Mutations in a minibinder against a DUF559 domain-containing protein

The target was a DUF559 domain-containing protein with the sequence: MHIKWIRARRLRNEGTDAERRLWHYLRQRQLAGHKFRRQYPLAGYIVDFVCVPARLVIELDGGQHLDAIDYDRRRTEVLGREGYRVLRFWNDEVLLRTEDVVGEIFRVLEERSRA

The starting minibinder had the sequence: PSPTERAEEELLREVAAGRPPPFATYNRAMELYVANPDGKNAAALKRLLVASLRELERIQREANADWRRLFGQ

Predicted structure:
């Protein structure tokens, strides 16, 4: 297999890599015993990750356009009516600043667990 | 001011000071905007959403450009 093709395949899969990286920290109740689920149907959406008892949704966004703001607003509004908070992270942030992303998720989990 | 309006004004001050990274700005601004879309700070919050999204897009473009330099041509 030509090395150019291997590297091109990796870049096309960056979204999958970010999902796997984050899942490594979320799975098996690793964040203070909170259970996360992947690709979970919720309120008419499929969310990337959710902790149902903490009512926390986590979304990984792979591409950005200004039109996404209205879509993100509606999605946040609908999930918010069901009591869910939505945190959005970008794939590059998950891969390059993993500790900051996990730290923010942990902080929000702790806030909601005490409520 | 209400607790929501205080949080809005705090975020605007922090951004003016250059502190939150773009993803944290987007998340906090979106949450506040959804909670108070007709408030006095709604236009400023929408500007933060736009600005943080443009910065995130710029970061992504630079990452893609680095890939093309290493593997394109």
């Amino acid at each position: 297999m030509h090395i150019k093709w291997i590297r091109a395949r990796r870049l096309r899969n960056e979204g999958t890599d970010a999902e796997r990286r984050l899942w490594h920290y979320l799975r098996q109740r690793q964040l203070a015993g909170h259970k996360f689920r992947r690709q979970y149907p919720l309120a008419g959406y499929i969310v990337d990750f959710v902790c149902v008892p903490a009512r926390l949704v986590i979304e990984l966004d792979g591409g950005q356009h200004l039109d996404a703001i209205d879509y993100d607003r509606r999605r946040t509004e609908v999930l918010g009516r069901e009591g869910y908070r939505v945190l959005r992270f970008w794939n590059d942030e998950v891969l390059l600043r993993t500790e900051d992303v996990v730290g923010e998720i942990f902080r929000v989990l702790e806030e909601r667990s005490r409520a | 001011p209400s607790p929501t309006e205080r949080a809005e004004e705090e975020l605007l001050r922090e951004v003016a000071a250059g502190r939150p990274p773009p993803f944290a700005t987007y998340n906090r601004a979106m949450e506040l905007y959804v909670a108070n879309p007709d408030g006095k700070n709604a236009a400023a919050l929408k500007r933060l959403l736009v600005a943080s999204l443009r910065e995130l897009e710029r970061i992504q473009r630079e990452a893609n450009a680095d890939w093309r330099r290493l593997f394109g041509q």

All structures and outcomes described here were computed predictions, and none was measured.

(1) The binder bearing leucine in place of Tyr26 and glycine in place of Glu57 was predicted to bind far worse than the starting design, and could not be placed reliably on the target. Tyr26, on helix 2, had hydrogen-bonded to target Asp72 and rested against Trp90, whereas Glu57, on helix 3, only grazed target Gln64. Loss of the tyrosine seemed the likelier cause, although neither mutation was isolated.

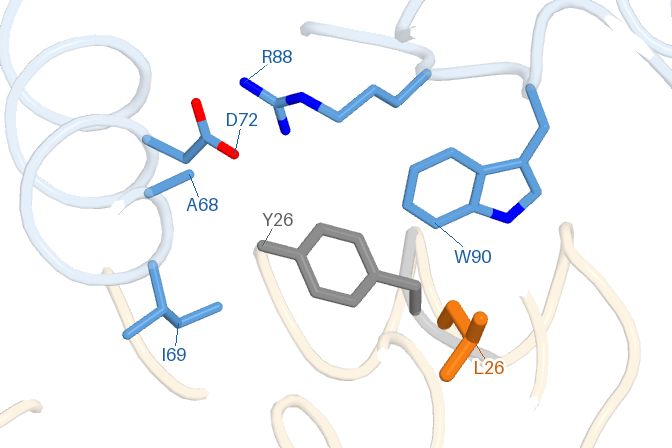
Leucine (orange, new) in place of Tyr26 (gray, old), with target Asp72 and Trp90 (blue). Here and below, any dashes link polar atoms that lie close in one sampled model; some don't hold up in repeat predictions, and the text doesn't count them.

(2) For aspartate in place of Glu31, leucine in place of Val34, serine in place of Ala63 and tyrosine in place of Phe71, the prediction was that binding deteriorated sharply. No dependable complex emerged. On helix 2, Glu31 had formed a salt bridge with target Arg85, and Val34 had fitted against target Arg73, Thr76 and Glu77. A shorter acid or bulkier leucine might have disrupted these contacts.

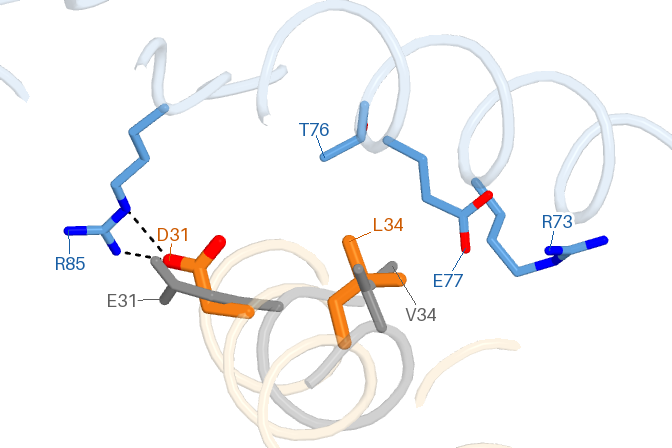
Leucine in place of Val34 and aspartate in place of Glu31, with target Thr76 and Arg85.

(3) Tyrosine in place of Glu31 improved predicted binding, and this mutant became the running best. The salt bridge to target Arg85 disappeared, but packing against it remained. An aromatic ring can lie favorably along arginine, which may have outweighed an exposed charge pair.

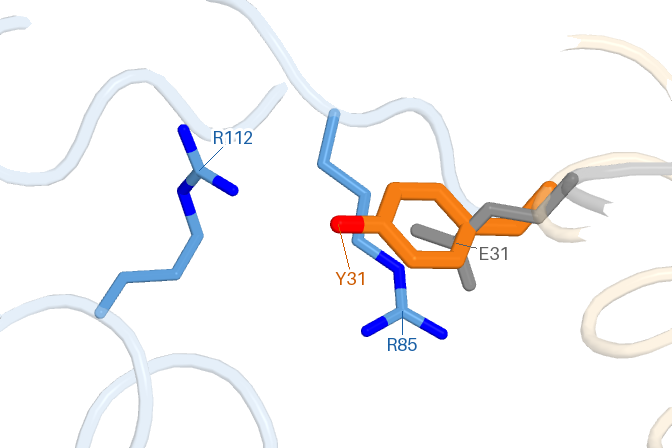
Tyrosine in place of Glu31, with target Arg85 and Arg112.

(4) With tyrosine in place of Phe23, valine in place of Ala24, arginine in place of Leu53 and leucine in place of Trp67, the target was expected to be held more tightly. All four were carried forward. On helix 3, Leu53 had touched target His65 and Ile69; arginine formed salt bridges with target Asp61 and Asp72 while lying against Ile69 and Trp90. On helix 2, Tyr23 kept target Phe89 and Glu93 but exchanged Trp90 for Glu104, which Val24 also reached. Leu67 made little contact. Charge pairing plausibly helped, but no mutation could be credited individually.

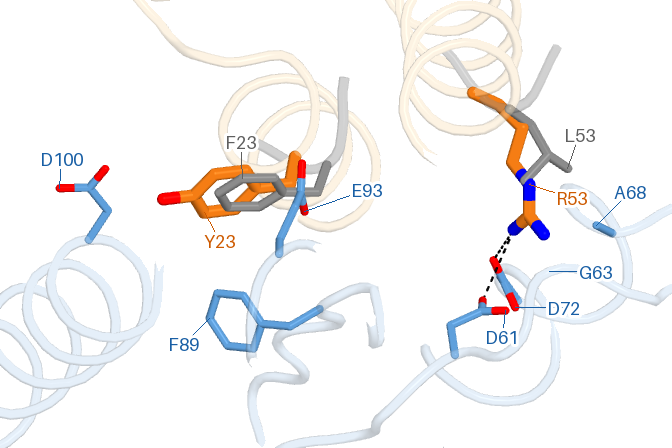
Tyrosine in place of Phe23 and arginine in place of Leu53, with target Asp61, Asp72 and Phe89.

(5) The mutant with glutamine in place of Tyr23 and valine in place of Ala63 was predicted to show much weaker binding than the running best. Gln23 retained target Phe89 and Glu93 but not Glu104. Val63 only brushed target Asp92, where alanine had sat closely, and binder Gln60 lost Asp92, suggesting that valine displaced this stretch of helix 3.

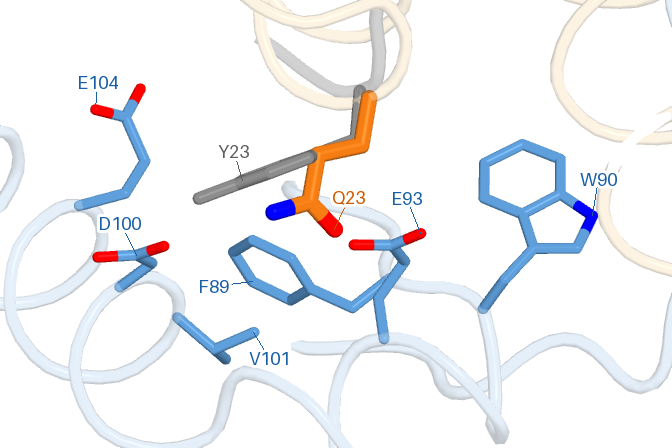
Glutamine in place of Tyr23, with target Phe89, Glu93 and Glu104.

(6) Isoleucine in place of Tyr26 with tyrosine in place of Arg28 greatly weakened modelled binding to the target, leaving the binder's position uncertain. Removing Arg28 from beside target Arg107 could have relieved repulsion. However, Tyr26 had lain against target Ile69, Asp72 and Trp90, and isoleucine offered neither its ring nor its hydrogen bond to Asp72.

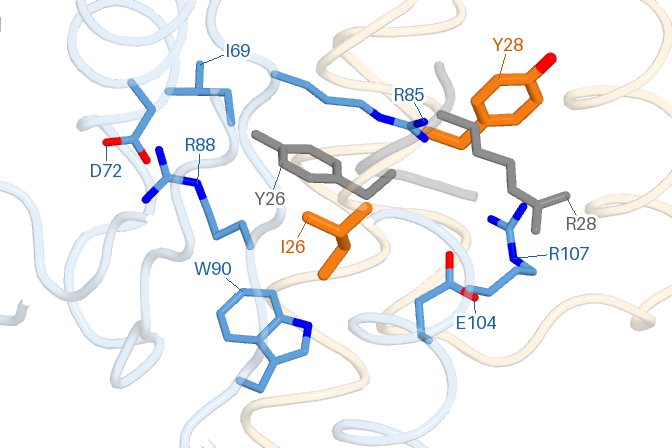
Isoleucine in place of Tyr26 and tyrosine in place of Arg28, with target Asp72, Trp90 and Arg107.

(7) The binder bearing aspartate in place of Met30 was predicted to bind worse than the running best. Methionine, on helix 2, had spanned target Asp72, Arg73 and Thr76. Aspartate gained a hydrogen bond to target Thr76 and a salt bridge to Arg88, but packed only against Thr76. The polar bonds apparently did not repay the lost packing.

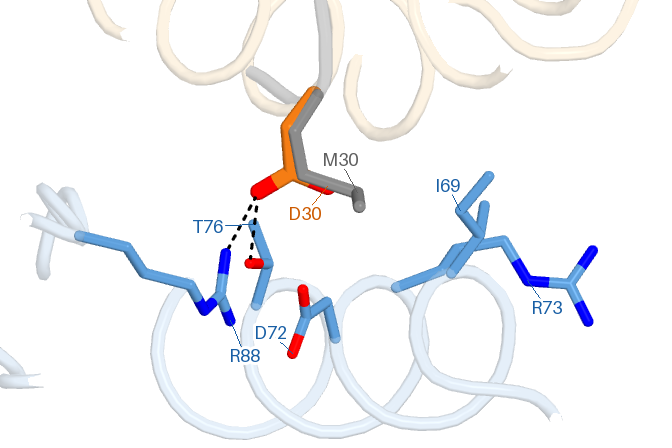
Aspartate in place of Met30, with target Asp72, Thr76 and Arg88.

(8) For histidine in place of Val34, the computed result was a steep decline in binding, with no well-defined complex. The larger, polar ring probably did not fit where valine had met target Arg73, Thr76 and Glu77.

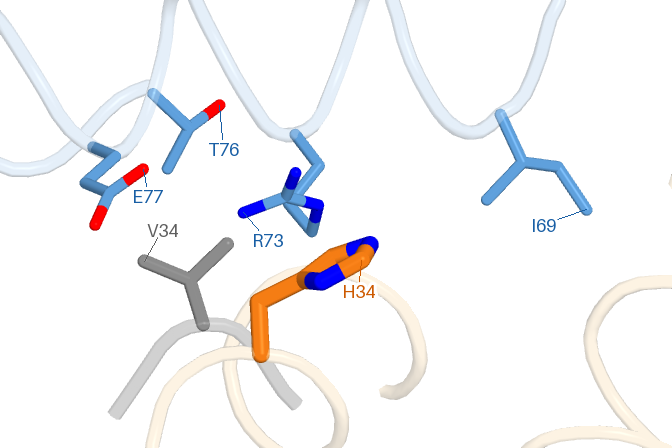
Histidine in place of Val34, with target Arg73, Thr76 and Glu77.

(9) Threonine in place of Tyr23 with alanine in place of Val34 had essentially no effect on predicted binding, and the running best was retained. Thr23 touched target Phe89 and hydrogen-bonded to Glu93, while Ala34 reached only target Thr76. The new bond may have offset lost packing, which included that of binder Val24 on target Glu104 and binder Arg53 on target Trp90.

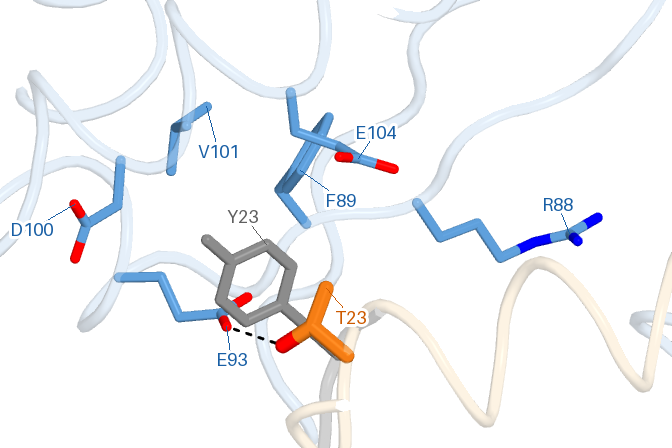
Threonine in place of Tyr23, with target Phe89, Glu93 and Glu104.

(10) With glutamate in place of Tyr23, lysine in place of Arg28, histidine in place of Asn64 and proline in place of Leu67, the target was expected to be held far more weakly. The binder shifted and lost packing on target Asp92 and Glu104, although His64 hydrogen-bonded to target Glu14. Repulsion between Glu23 and target Glu93, or distortion of helix 3 by proline, could have been responsible.

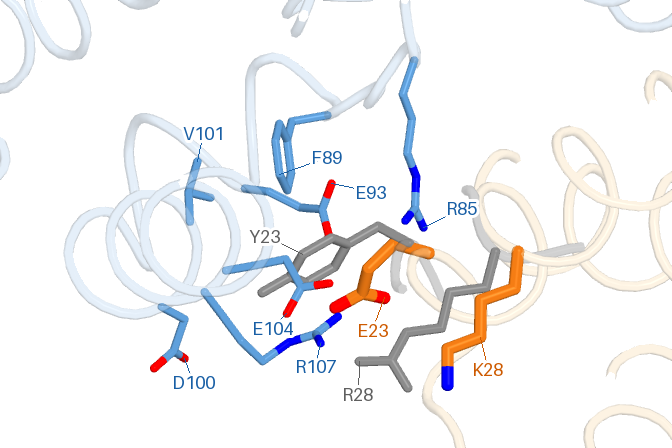
Glutamate in place of Tyr23 and lysine in place of Arg28, with target Glu93 and Arg107.

(11) The mutant with asparagine in place of Tyr23, glutamate in place of Val50, glutamine in place of Arg53 and tyrosine in place of Leu67 showed much weaker predicted binding than the running best. Its placement was unresolved. Possible causes included losing the salt bridges from Arg53 to target Asp61 and Asp72, and introducing a charge where Val50 had covered target Ile69.

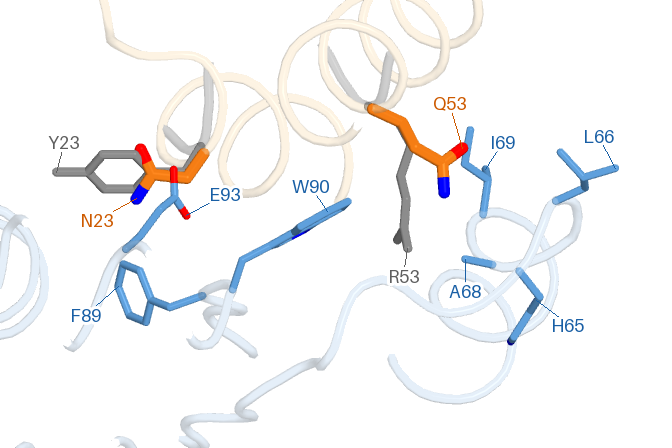
Glutamine in place of Arg53 and asparagine in place of Tyr23, with target Ile69, Phe89 and Trp90.

(12) Glycine in place of Tyr23 weakened modelled binding to the target. It lost target Phe89 and Glu104 and scarcely reached Glu93, while binder Gln60 and Ala63 no longer packed against target Asp92. Removing the side chain thus appeared to loosen the fit of both helices.

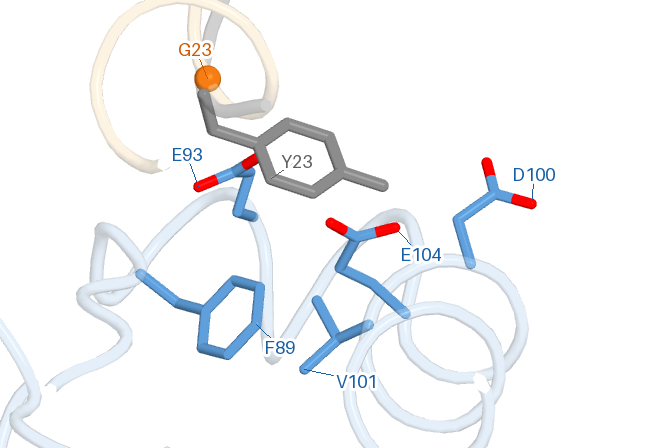
Glycine in place of Tyr23, with target Phe89, Glu93 and Glu104.

(13) The binder bearing methionine in place of Asn27 and leucine in place of Val50 was predicted to bind far worse than the running best, with no reliable arrangement. Asn27, on helix 2, had lain against target strand residues Leu87 and Arg88 and hydrogen-bonded to the Arg88 backbone. Methionine lacked the amide for that bond, though crowding of target Ile69 by Leu50 was also possible.

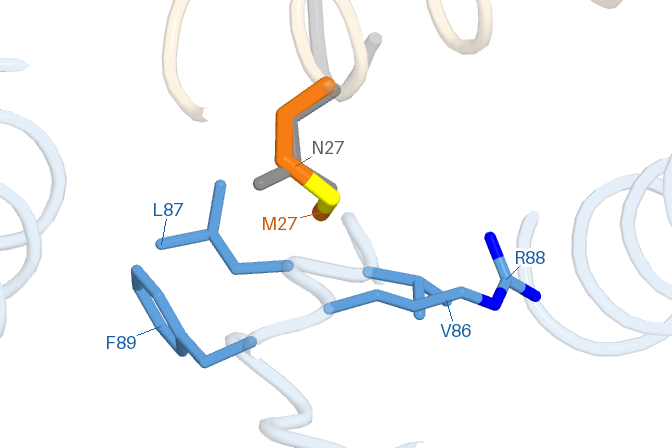
Methionine in place of Asn27, superimposed on the earlier design's pose, with target Leu87 and Arg88.

(14) For leucine in place of Asn27 and glycine in place of Asn64, the prediction was that binding deteriorated severely. No convincing complex formed. Asn64 had only skimmed target Leu11 and Glu14, and leucine resembles asparagine in size, pointing to the lost bond from Asn27 to target Arg88. Glycine might also have destabilized helix 3.

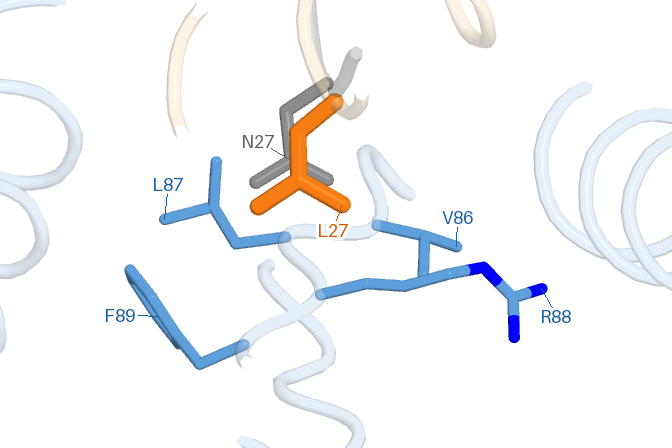
Leucine in place of Asn27, with target Leu87 and Arg88.

(15) Phenylalanine in place of Tyr26 with leucine in place of Ala63 greatly weakened predicted binding. Phe26 kept target Trp90 but lost Ile69 and Asp72, and binder Tyr23 and Val24 lost target Glu104. Leu63 still met target Asp92, suggesting, without proving, that the missing tyrosine hydroxyl mattered most.

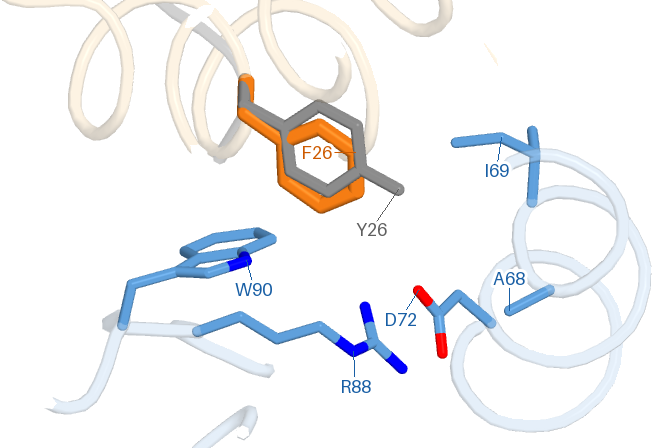
Phenylalanine in place of Tyr26, with target Ile69, Asp72 and Trp90.

(16) With threonine in place of Tyr26, tryptophan in place of Asn27, glutamine in place of Tyr31 and methionine in place of Gln60, the target was expected to be held much more weakly. The binder found no clear seat. Side chains that had hydrogen-bonded to target Asp72 and the backbones of Arg88 and Gly62 were replaced together, so their contributions could not be separated.

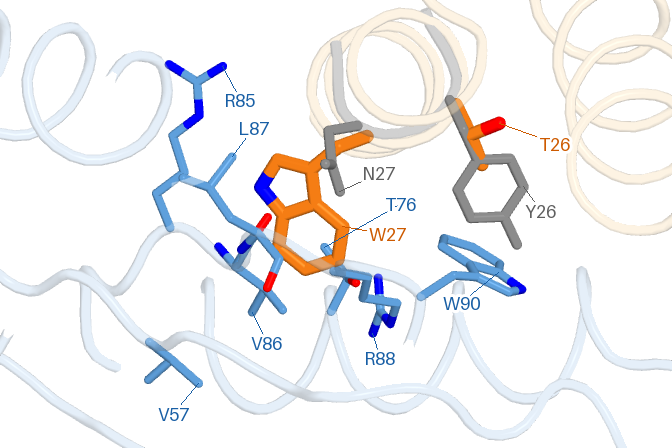
Tryptophan in place of Asn27 and threonine in place of Tyr26, superimposed on the earlier design's pose, with target Arg88 and Trp90.

(17) The mutant with asparagine in place of Met30 and phenylalanine in place of Arg53 was predicted to show far weaker binding than the running best, and its orientation was uncertain. Phenylalanine could not form salt bridges with target Asp61 and Asp72, and asparagine was probably too short to reproduce methionine's packing.

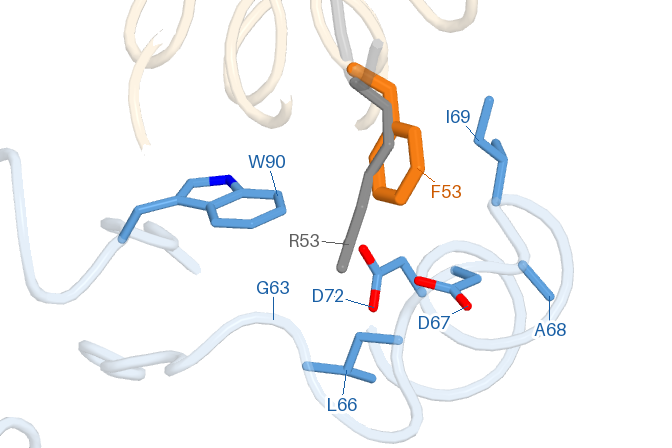
Phenylalanine in place of Arg53, with target Ile69, Asp72 and Trp90.

(18) Aspartate in place of Glu57 with arginine in place of Ile59 strengthened modelled binding to the target, and both were kept. These helix 3 positions had made little or no contact. Asp57 now hydrogen-bonded to target Trp90 and touched His65, despite approaching the like-charged Asp61, while Arg59 formed a salt bridge with target Glu93. Binder Arg53 also gained a bond to the backbone of target Gln64. Either mutation, or both, could have produced the gain.

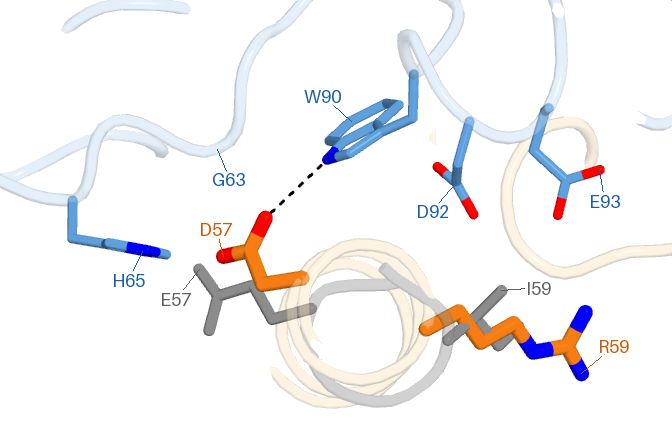
Aspartate in place of Glu57 and arginine in place of Ile59, with target His65, Trp90 and Glu93.

The best design overall combined the mutations of mutants 3, 4 and 18 and was predicted to bind far better than the start, through a confidently modelled interface. Its sequence was: PSPTERAEEELLREVAAGRPPPYVTYNRAMYLYVANPDGKNAAALKRLLVASRRELDRRQREANADLRRLFGQ

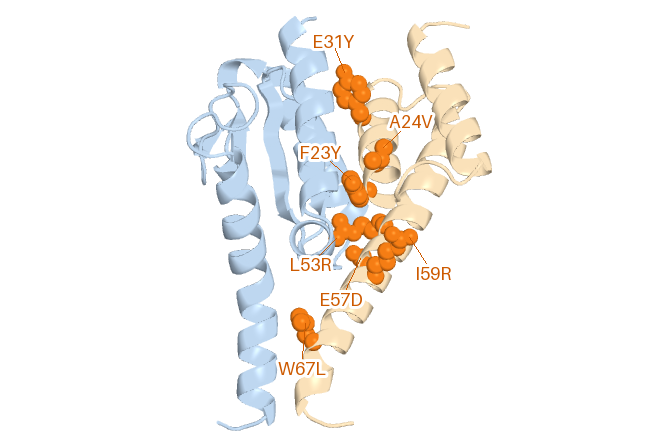
The final complex, with the target pale blue, the binder pale orange and side chains differing from the start as orange spheres.

On binder helix 2, the predictions favored tyrosine at 26, bonded to target Asp72 beside Trp90, and asparagine at 27, bonded to the target Arg88 backbone. Every mutant replacing either fared far worse, though always alongside other mutations. Methionine was preferred to aspartate at 30, tyrosine to glutamate at 31, and a small side chain at 34. Position 23, facing target Phe89 and Glu93, accepted an aromatic ring or, together with Ala34, threonine.

On helix 3, the favored designs met the target's acidic patches with arginine, at 53 for Asp61 and Asp72 and at 59 for Glu93. They also placed aspartate at 57 beside target Trp90, and retained valine at 50 against target Ile69 and alanine at 63 against target Asp92, although none of these was tested alone. The predictions argued against glycine at 23, bulk at 34 and an acid at 30 and, less directly, against an acid at 23, a neutral residue at 53 or any loss of the hydrogen bonds at 26 and 27.